Fitting a nanobody to an isochorismatase family protein

The chemical problem at this site was to cover a surface of mixed character. The target, an isochorismatase family protein from Actinomycetota, presented aromatic and aliphatic side chains beside charged ones, and a binder had to bury the former without stranding the latter. All structures and outcomes described here are model predictions, and none is an experimental measurement.

Target sequence: MTAGDPDDPRFPLGRGERTALVVVDMLNDYDHPDAEPLRRNAEDVVPAIARLRGVAREQDVPVIHVNDNHGLWSADRQALVDMARRGAPDHLIDPVVPDDDAPFVVKARHSIFYGSPLEYLLEREGIGRLVLTGQVTEQCILYSALDAYIRHFAVVVPRDAVAHIDDGLADAALRMMESNMRAQVTTAEDVELRPEG

Starting nanobody: QVQLQESGGGLVQAGGSLRLSCAASGTTLSDAISGWYRQAPGKEREFVATIRFSGSTYYADSVKGRFTISRDNAKNTVYLQMNSLKPEDTAVYYCAVLTLTLRGVVTLEYYWGQGTQVTVSS

Structure prediction before any mutation:
Amino acid sequence: MTAGDPDDPRFPLGRGERTALVVVDMLNDYDHPDAEPLRRNAEDVVPAIARLRGVAREQDVPVIHVNDNHGLWSADRQALVDMARRGAPDHLIDPVVPDDDAPFVVKARHSIFYGSPLEYLLEREGIGRLVLTGQVTEQCILYSALDAYIRHFAVVVPRDAVAHIDDGLADAALRMMESNMRAQVTTAEDVELRPEG
Amino acid sequence: QVQLQESGGGLVQAGGSLRLSCAASGTTLSDAISGWYRQAPGKEREFVATIRFSGSTYYADSVKGRFTISRDNAKNTVYLQMNSLKPEDTAVYYCAVLTLTLRGVVTLEYYWGQGTQVTVSS
């Protein structure tokens, strides 16, 4: 879906035609109460994200990283990378470390849009379609999909490129994104980063 | 460094017109969101008008139909055409530019001009 909601006069129709691959909250030290199930689910998700980043590079699709500040209010990119590398196995972090030239957005709450410059960046770059990857499926991914939908972005979620804590909640979140937020739920293999247009 | 230079203010009788200009350097206005704000004596600074990347415009209710914001990309200048001026439009008018930096962490930063006085007499 590439058009805005025609019944909401505050949201202009016709968001831009470009797609961005969005990598959410993958710089993580896995030092929190629900870390173990998330870390296990991340084992397959990290390689899927890395493959999508490779396809994005080949196809000149922008990759935007959005990451929670983890309480580091003055954190820059390197501080968050260092935090993740100290706390998590290299194989979960190294494939998702942002490229030097990739836009890096810091957030303090669940949604990638809340209190962040993301919408400004997306508008300036003519981006109207988001391929959401990262974690947590039933938290930041779900909430970000809703905020994107409200703001008239098309949303695509490769189910094998998002990591969850709770199987049941993740399944419900994916169903809600598809039915209520008009998201295309697909796989990393099947997703088209540059659909014919 | 981003710098904004306003001009075009002055004294005008009610019902008259003025055109404010804001010339920008250090940033490209077509890549930023620009706008006008105003501050009357004893009051807080308030939004007047904004123009976005696409050229879409938005106005405070108090000025709709009377004021027009526009941008000349070749001159890197944003304008505020003020018609049917009222004494309550008396204020210092500020040009504002909201820009994005991509180095390190993506951040937004506001830049403000020094302001230009508009006085509307009855």
């Amino acid at each position: 879906m590439t058009a805005g909601d025609p019944d909401d006069p505050r949201f202009p129709l016709g968001r831009g035609e470009r797609t961005a691959l969005v990598v959410v909250d993958m710089l993580n030290d896995y030092d929190h109460p629900d870390a173990e199930p998330l870390r296990r689910n991340a084992e397959d998700v990290v390689p899927a994200i890395a493959r999508l980043r490779g396809v994005a590079r080949e196809q000149d699709v922008p990759v935007i990283h959005v990451n929670d500040n983890h309480g580091l209010w003055s954190a820059d990119r390197q501080a968050l990378v260092d935090m993740a590398r100290r706390g998590a196995p290299d194989h979960l972090i190294d494939p998702v470390v942002p490229d030097d030239d990739a836009p890096f957005v810091v957030k303090a709450r669940h949604s990638i849009f809340y209190g962040s410059p993301l919408e400004y960046l997306l508008e300036r770059e003519g981006i109207g379609r988001l391929v959401l990857t990262g974690q947590v499926t039933e938290q930041c991914i779900l909430y970000s999909a809703l905020d994107a939908y409200i703001r008239h972005f098309a949303v695509v979620v490769p189910r094998d490129a998002v990591a969850h804590i709770d199987d049941g909640l993740a399944d419900a979140a994916l169903r809600m994104m598809e039915s209520n937020m008009r998201a295309q739920v697909t796989t990393a293999e099947d997703v088209e980063l540059r659909p014919e247009g | 460094q981003v710098q904004l230079q306003e001009s075009g203010g002055g004294l005008v009788q009610a019902g008259g017109s003025l055109r404010l200009s804001c010339a920008a350097s250090g940033t490209t206005l077509s890549d930023a969101i620009s706008g006008w704000y105003r501050q009357a004596p004893g009051k807080e600074r308030e939004f007047v008008a904004t123009i976005r990347f696409s050229g879409s415009t938005y106005y405070a209710d108090s000025v709709k139909g009377r004021f027009t914001i526009s941008r000349d990309n070749a001159k890197n200048t944003v304008y505020l055409q003020m018609n049917s001026l009222k004494p309550e439009d008396t204020a210092v008018y500020y040009c504002a530019v909201l820009t994005l930096t991509l180095r390190g962490v993506v951040t937004l930063e506001y830049y403000w001009g020094q302001g230009t006085q508009v006085t509307v007499s009855s």

Residues are numbered sequentially along each chain, with no antibody numbering scheme. At the start, the binder gathered I33 from CDR1, R52 and F53 from CDR2, and L98, L100 and L108 from CDR3 around the target helix bearing Y120, E123 and R124. Binder V106, also in CDR3, hydrogen-bonded backbone to backbone with a target strand at F104. Each mutant was made from, and compared with, the best design so far, called the parent sequence.

The first mutant carried S54R, at a CDR2 serine with no steady hold on the target. Binding probably improved. The arginine hydrogen-bonded to the backbone of target E123 and R124, presumably because it could reach carbonyls at the helix end that serine could not. R54 was carried forward.

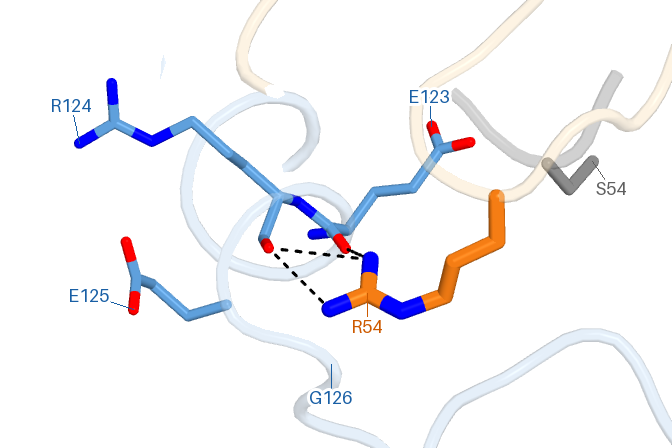
S54R near target E123, R124 and G126, with the old side chain in gray, the new in orange and target residues in blue. In every panel, a dashed line is a polar contact in that particular model; only those that persist from model to model count as bonds in the text.

R52T replaced the CDR2 arginine that formed a salt bridge with target E123. It lowered predicted affinity sharply, and no reliable complex emerged. Threonine is short and neutral, so the likely inference was that this particular parent depended on the arginine's reach or charge.

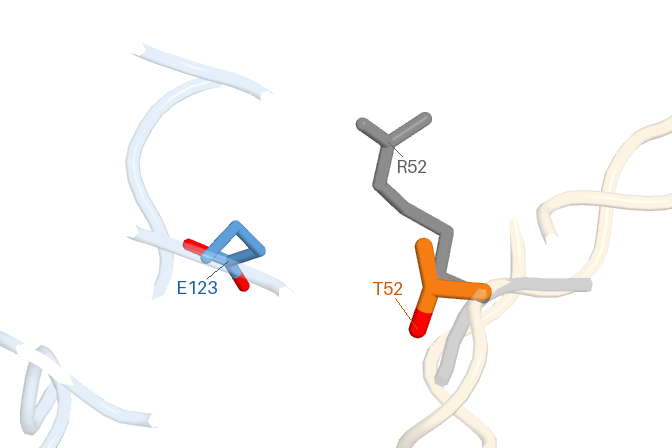
R52T beside target E123.

L100R/G104K/L108I altered CDR3, where L100 lay against target Y120, L121 and R124, G104 grazed target R77 and F104, and L108 rested on target P117 and Y120. In the model, the mutant appeared much worse at binding and had no dependable placement. New positive charges near target arginines may have been unwelcome, though no replacement was tested alone.

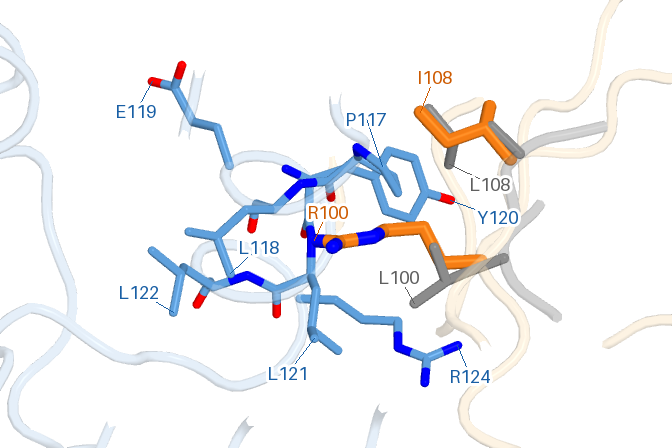
L100R and L108I overlaid on the parent's pose, near target P117, Y120, L121 and R124.

R52K/L100D/G104F/V106F changed the salt-bridging arginine, the leucine on the helix, the glycine and the valine that lay along target P103 to V105 and against P117. The result was predicted to be far inferior to the parent sequence, with no convincing pose. Burying an aspartate or crowding the strand with phenylalanines could each have been responsible.

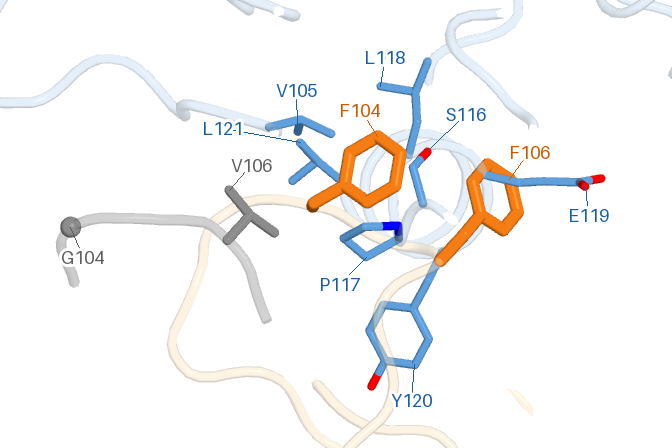
V106F and G104F overlaid on the parent's pose, near target V105, P117, Y120 and L121.

In F53V/L102F/L108R, the outgoing F53 had covered target Y120, E123 and R124, L102 had only brushed target P103, L121 and R124, and L108 had sat on target P117 and Y120. Binding probably deteriorated severely, and the model could not settle on a complex. A smaller side chain at binder position 53 and a charge at 108 may together have spoiled the nonpolar cover over target Y120.

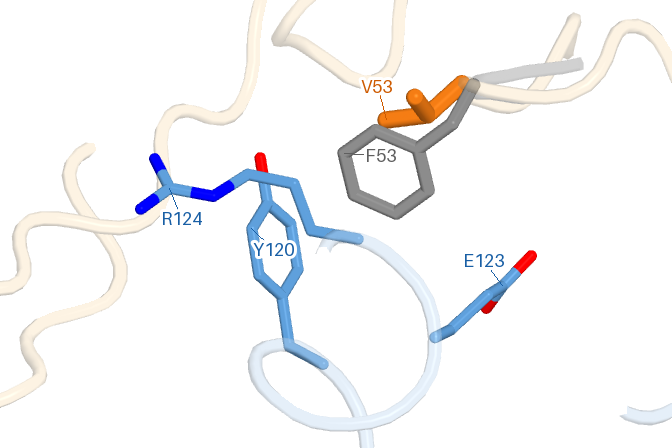
F53V overlaid on the parent's pose, with target Y120, E123 and R124.

L98F enlarged a CDR3 leucine that touched target Y120 and made a backbone hydrogen bond to it. This raised predicted affinity. The pose shifted, yet F98 had no steady target contact. Binder R54 exchanged its hydrogen bonds for packing on target G126, and binder L108 left target P117. These contacts did not explain the gain, but F98 joined the parent sequence.

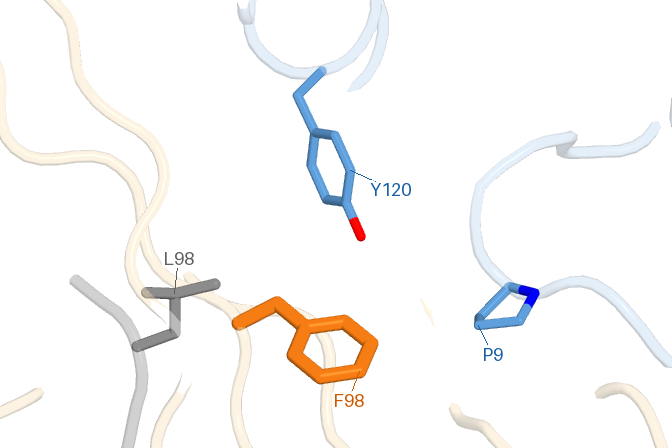
L98F with target P9 and Y120.

R52K/Y58H/Y59L fell in CDR2, where R52 paired with target E123, Y58 touched target L13, and Y59 had no lasting contact. The modelled binder came out much weaker. In a shifted pose, K52 kept the salt bridge and hydrogen-bonded to the backbone of target P12, H58 lay against that proline, and L59 remained unengaged. The loss had no obvious source, but retaining the salt bridge was evidently not enough.

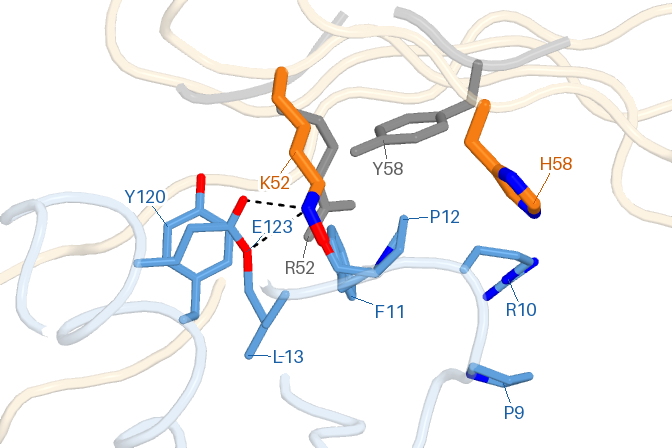
R52K and Y58H with target P9 to L13, Y120 and E123.

Y110D replaced a CDR3 tyrosine that made no steady contact with the target. The mutant was predicted to fall far below the parent sequence, and its position on the target was uncertain. No lost contact accounted for this. Perhaps the loop needed a large, mostly nonpolar residue here, or the carboxylate was costly to desolvate.

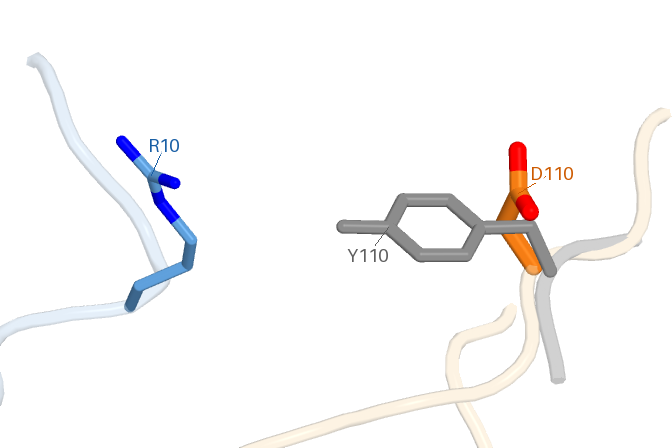
Y110D overlaid on the parent's pose, near target R10.

F98Y added a hydroxyl to the CDR3 ring, which had no persistent target contact. Binding probably weakened. The pose moved, and Y98 both touched target Y120 and made a backbone hydrogen bond to it, much as leucine had. Since phenylalanine outperformed both, close engagement of that tyrosine was apparently not what this position was for, and the hydroxyl may have suited its surroundings poorly.

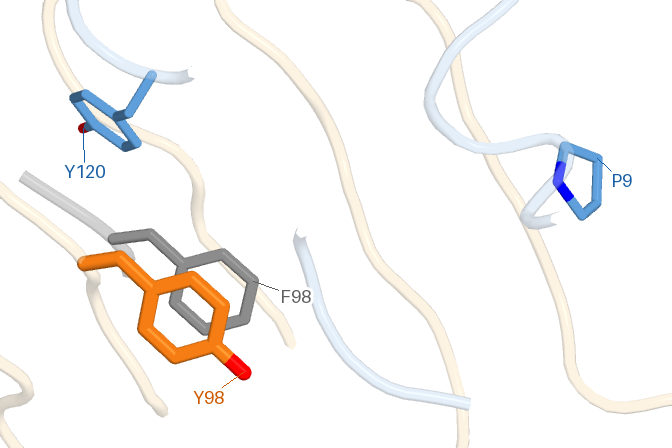
F98Y with target P9 and Y120.

R52L/F53E/L100Y replaced the partner of target E123 along with both hydrophobic residues lying across target Y120 and R124. Expected affinity dropped steeply, and no trustworthy pose remained. Removing a positive charge while adding a glutamate near target E123 plausibly introduced repulsion, although the bulkier tyrosine could also have contributed.

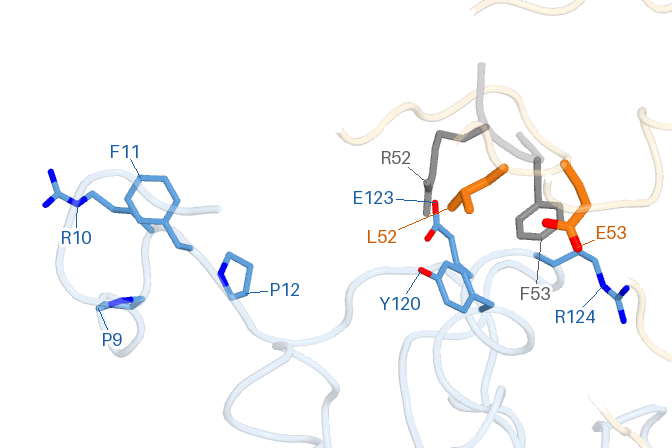
R52L and F53E with target P9 to P12, Y120, E123 and R124.

I33P/F53L/F98A changed I33 and F53, both against target Y120, and F98, which lacked a steady partner. In the model, this left the binder much poorer at binding, with no well-defined complex. The loss of aromatic bulk and proline's restriction of the CDR1 backbone were both possible causes.

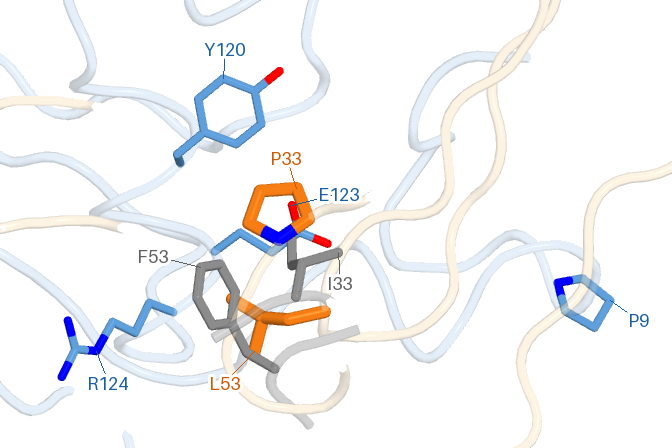
F53L and I33P with target P9, Y120, E123 and R124.

I33N/R52T/F53W/R54S reworked the residues facing the helix and its end, where I33 met target Y120, R52 met E123, F53 spanned Y120 to R124, and R54 touched G126. The mutant was computed to be far inferior to the parent sequence and could not be placed reliably. It reversed the helpful S54R and repeated a replacement that had failed alone, so it said little about the tryptophan or asparagine.

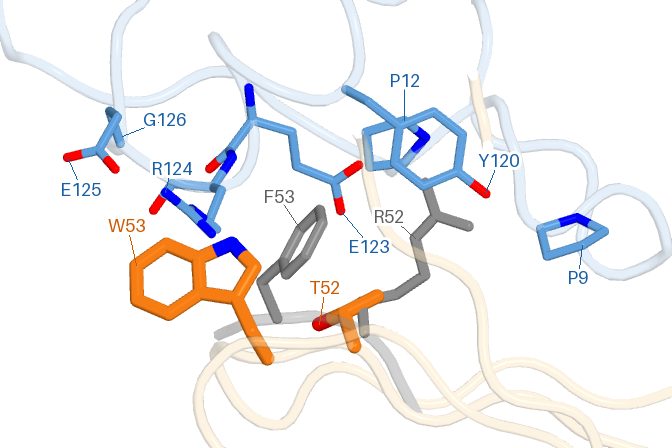
R52T and F53W overlaid on the parent's pose, near target P9, P12, Y120, E123 and R124.

T50P replaced a threonine at the start of CDR2 that had no steady target contact. Binding probably declined. P50 made no contact either, while the pose shifted, bringing binder Y58 onto target P9 and taking binder R54 off target G126. Proline lacks an amide hydrogen and may have distorted the strand supporting the loop.

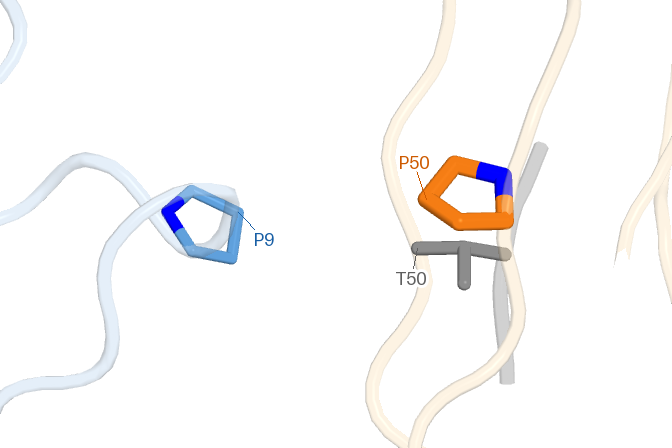
T50P near target P9.

R52T/V105I/Y110I changed the arginine paired with target E123, a CDR3 valine against target D76 and V106, and the unengaged tyrosine. Together they raised predicted affinity. In a shifted pose, T52 hydrogen-bonded to target E123, I105 additionally reached target F104, and I110 had no steady partner. Elsewhere, binder D31 formed a salt bridge with target R124, binder T50 met target F11, and binder F53 made a backbone hydrogen bond to target E123. R52T had been damaging alone, so its effect seemed to depend on context, perhaps on F98 or the accompanying isoleucines. All three replacements were kept.

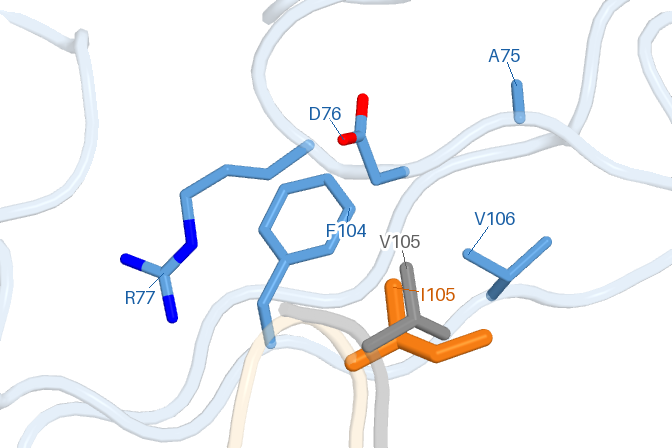
V105I with target D76, R77, F104 and V106.

In Y58H/L100T/G104T, the original Y58 had rested on target P12 and hydrogen-bonded to the backbone of G14, L100 had covered target Y120, L121 and R124, and G104 had made a backbone hydrogen bond to target R77. The mutant appeared far worse in the model, which found no secure pose. Threonine may have been too small to replace the leucine or too restrictive to replace the glycine, and the histidine could not be excluded.

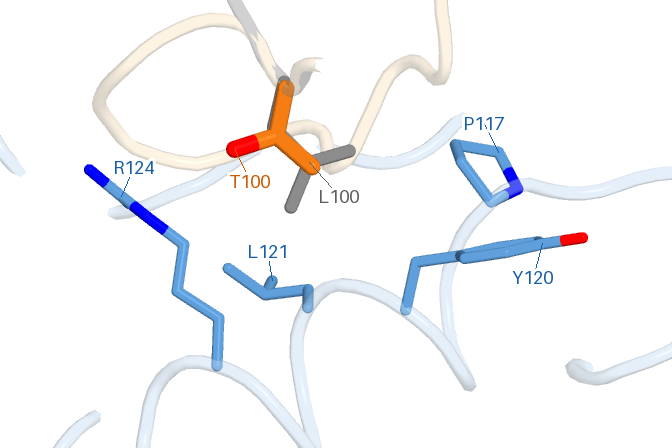
L100T overlaid on the parent's pose, with target P117, Y120, L121 and R124.

I33G/Y58F/R103S/I110L replaced I33, which touched target F11 and Y120, Y58, which engaged target P12 and G14, and R103 and I110, neither steadily in contact. The mutant was predicted to be superior to the parent sequence. G33 and S103 had no steady partners, but F58 lay along target P12, L13 and G14, and L110 reached target P9. Binder Y37 gained a hydrogen bond to the backbone of target R10, while binder A96 and F98 met target F11 and L13, respectively. The salt bridge from binder D31 disappeared. Removing the isoleucine side chain at position 33 may have let the target's N-terminal loop settle closer, though no single replacement could be credited. All four were retained.

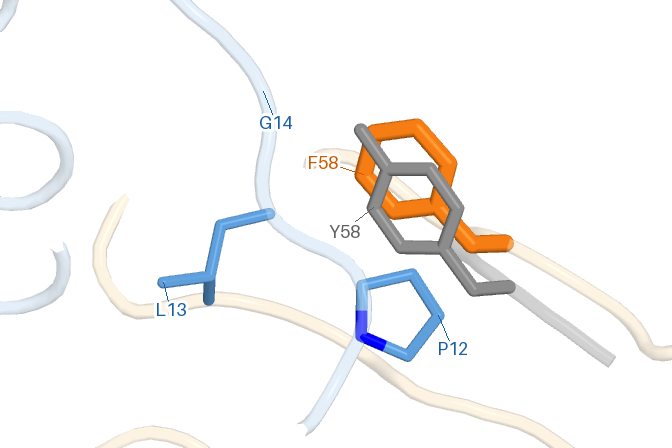
Y58F with target P12, L13 and G14.

That mutant was the best of the run, with a confidently modelled interface and far better predicted binding than the start. Its net changes were I33G/R52T/S54R/Y58F/L98F/R103S/V105I/Y110L.

Final nanobody: QVQLQESGGGLVQAGGSLRLSCAASGTTLSDAGSGWYRQAPGKEREFVATITFRGSTFYADSVKGRFTISRDNAKNTVYLQMNSLKPEDTAVYYCAVFTLTLSGIVTLELYWGQGTQVTVSS

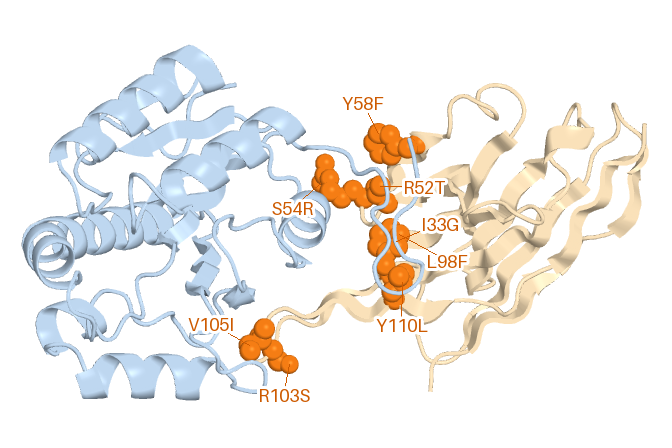
The final complex, with the target in pale blue, the binder in pale orange and side chains differing from the start as orange spheres.

The predictions favored a largely hydrophobic binder surface with polar contacts at its edges. On the target helix, binder F53, F98, L100 and L108 covered Y120, while T52 offered a hydrogen bond to target E123 and the long R54 reached the helix end. Along the target strand, the favored arrangement was aliphatic I105 and V106 in the binder, with V106 pairing through its backbone and the neighboring glycine bonding to target R77. The target's N-terminal loop, from P9 to L13, was best met by nonpolar F58, F98 and L110, alongside framework Y37, F47 and W112, with only a glycine at binder position 33.

The clearest things to avoid in the binder, by prediction, were aspartate at 110, proline at 50, tyrosine at 98 and shortening R52 with no other change. Every mutant that replaced binder F53, L100, G104 or L108 also fared badly, though always with other replacements present. Salt bridges to target E123 and R124 could be given up, and the best-predicted design relied instead on broad nonpolar packing and hydrogen bonds.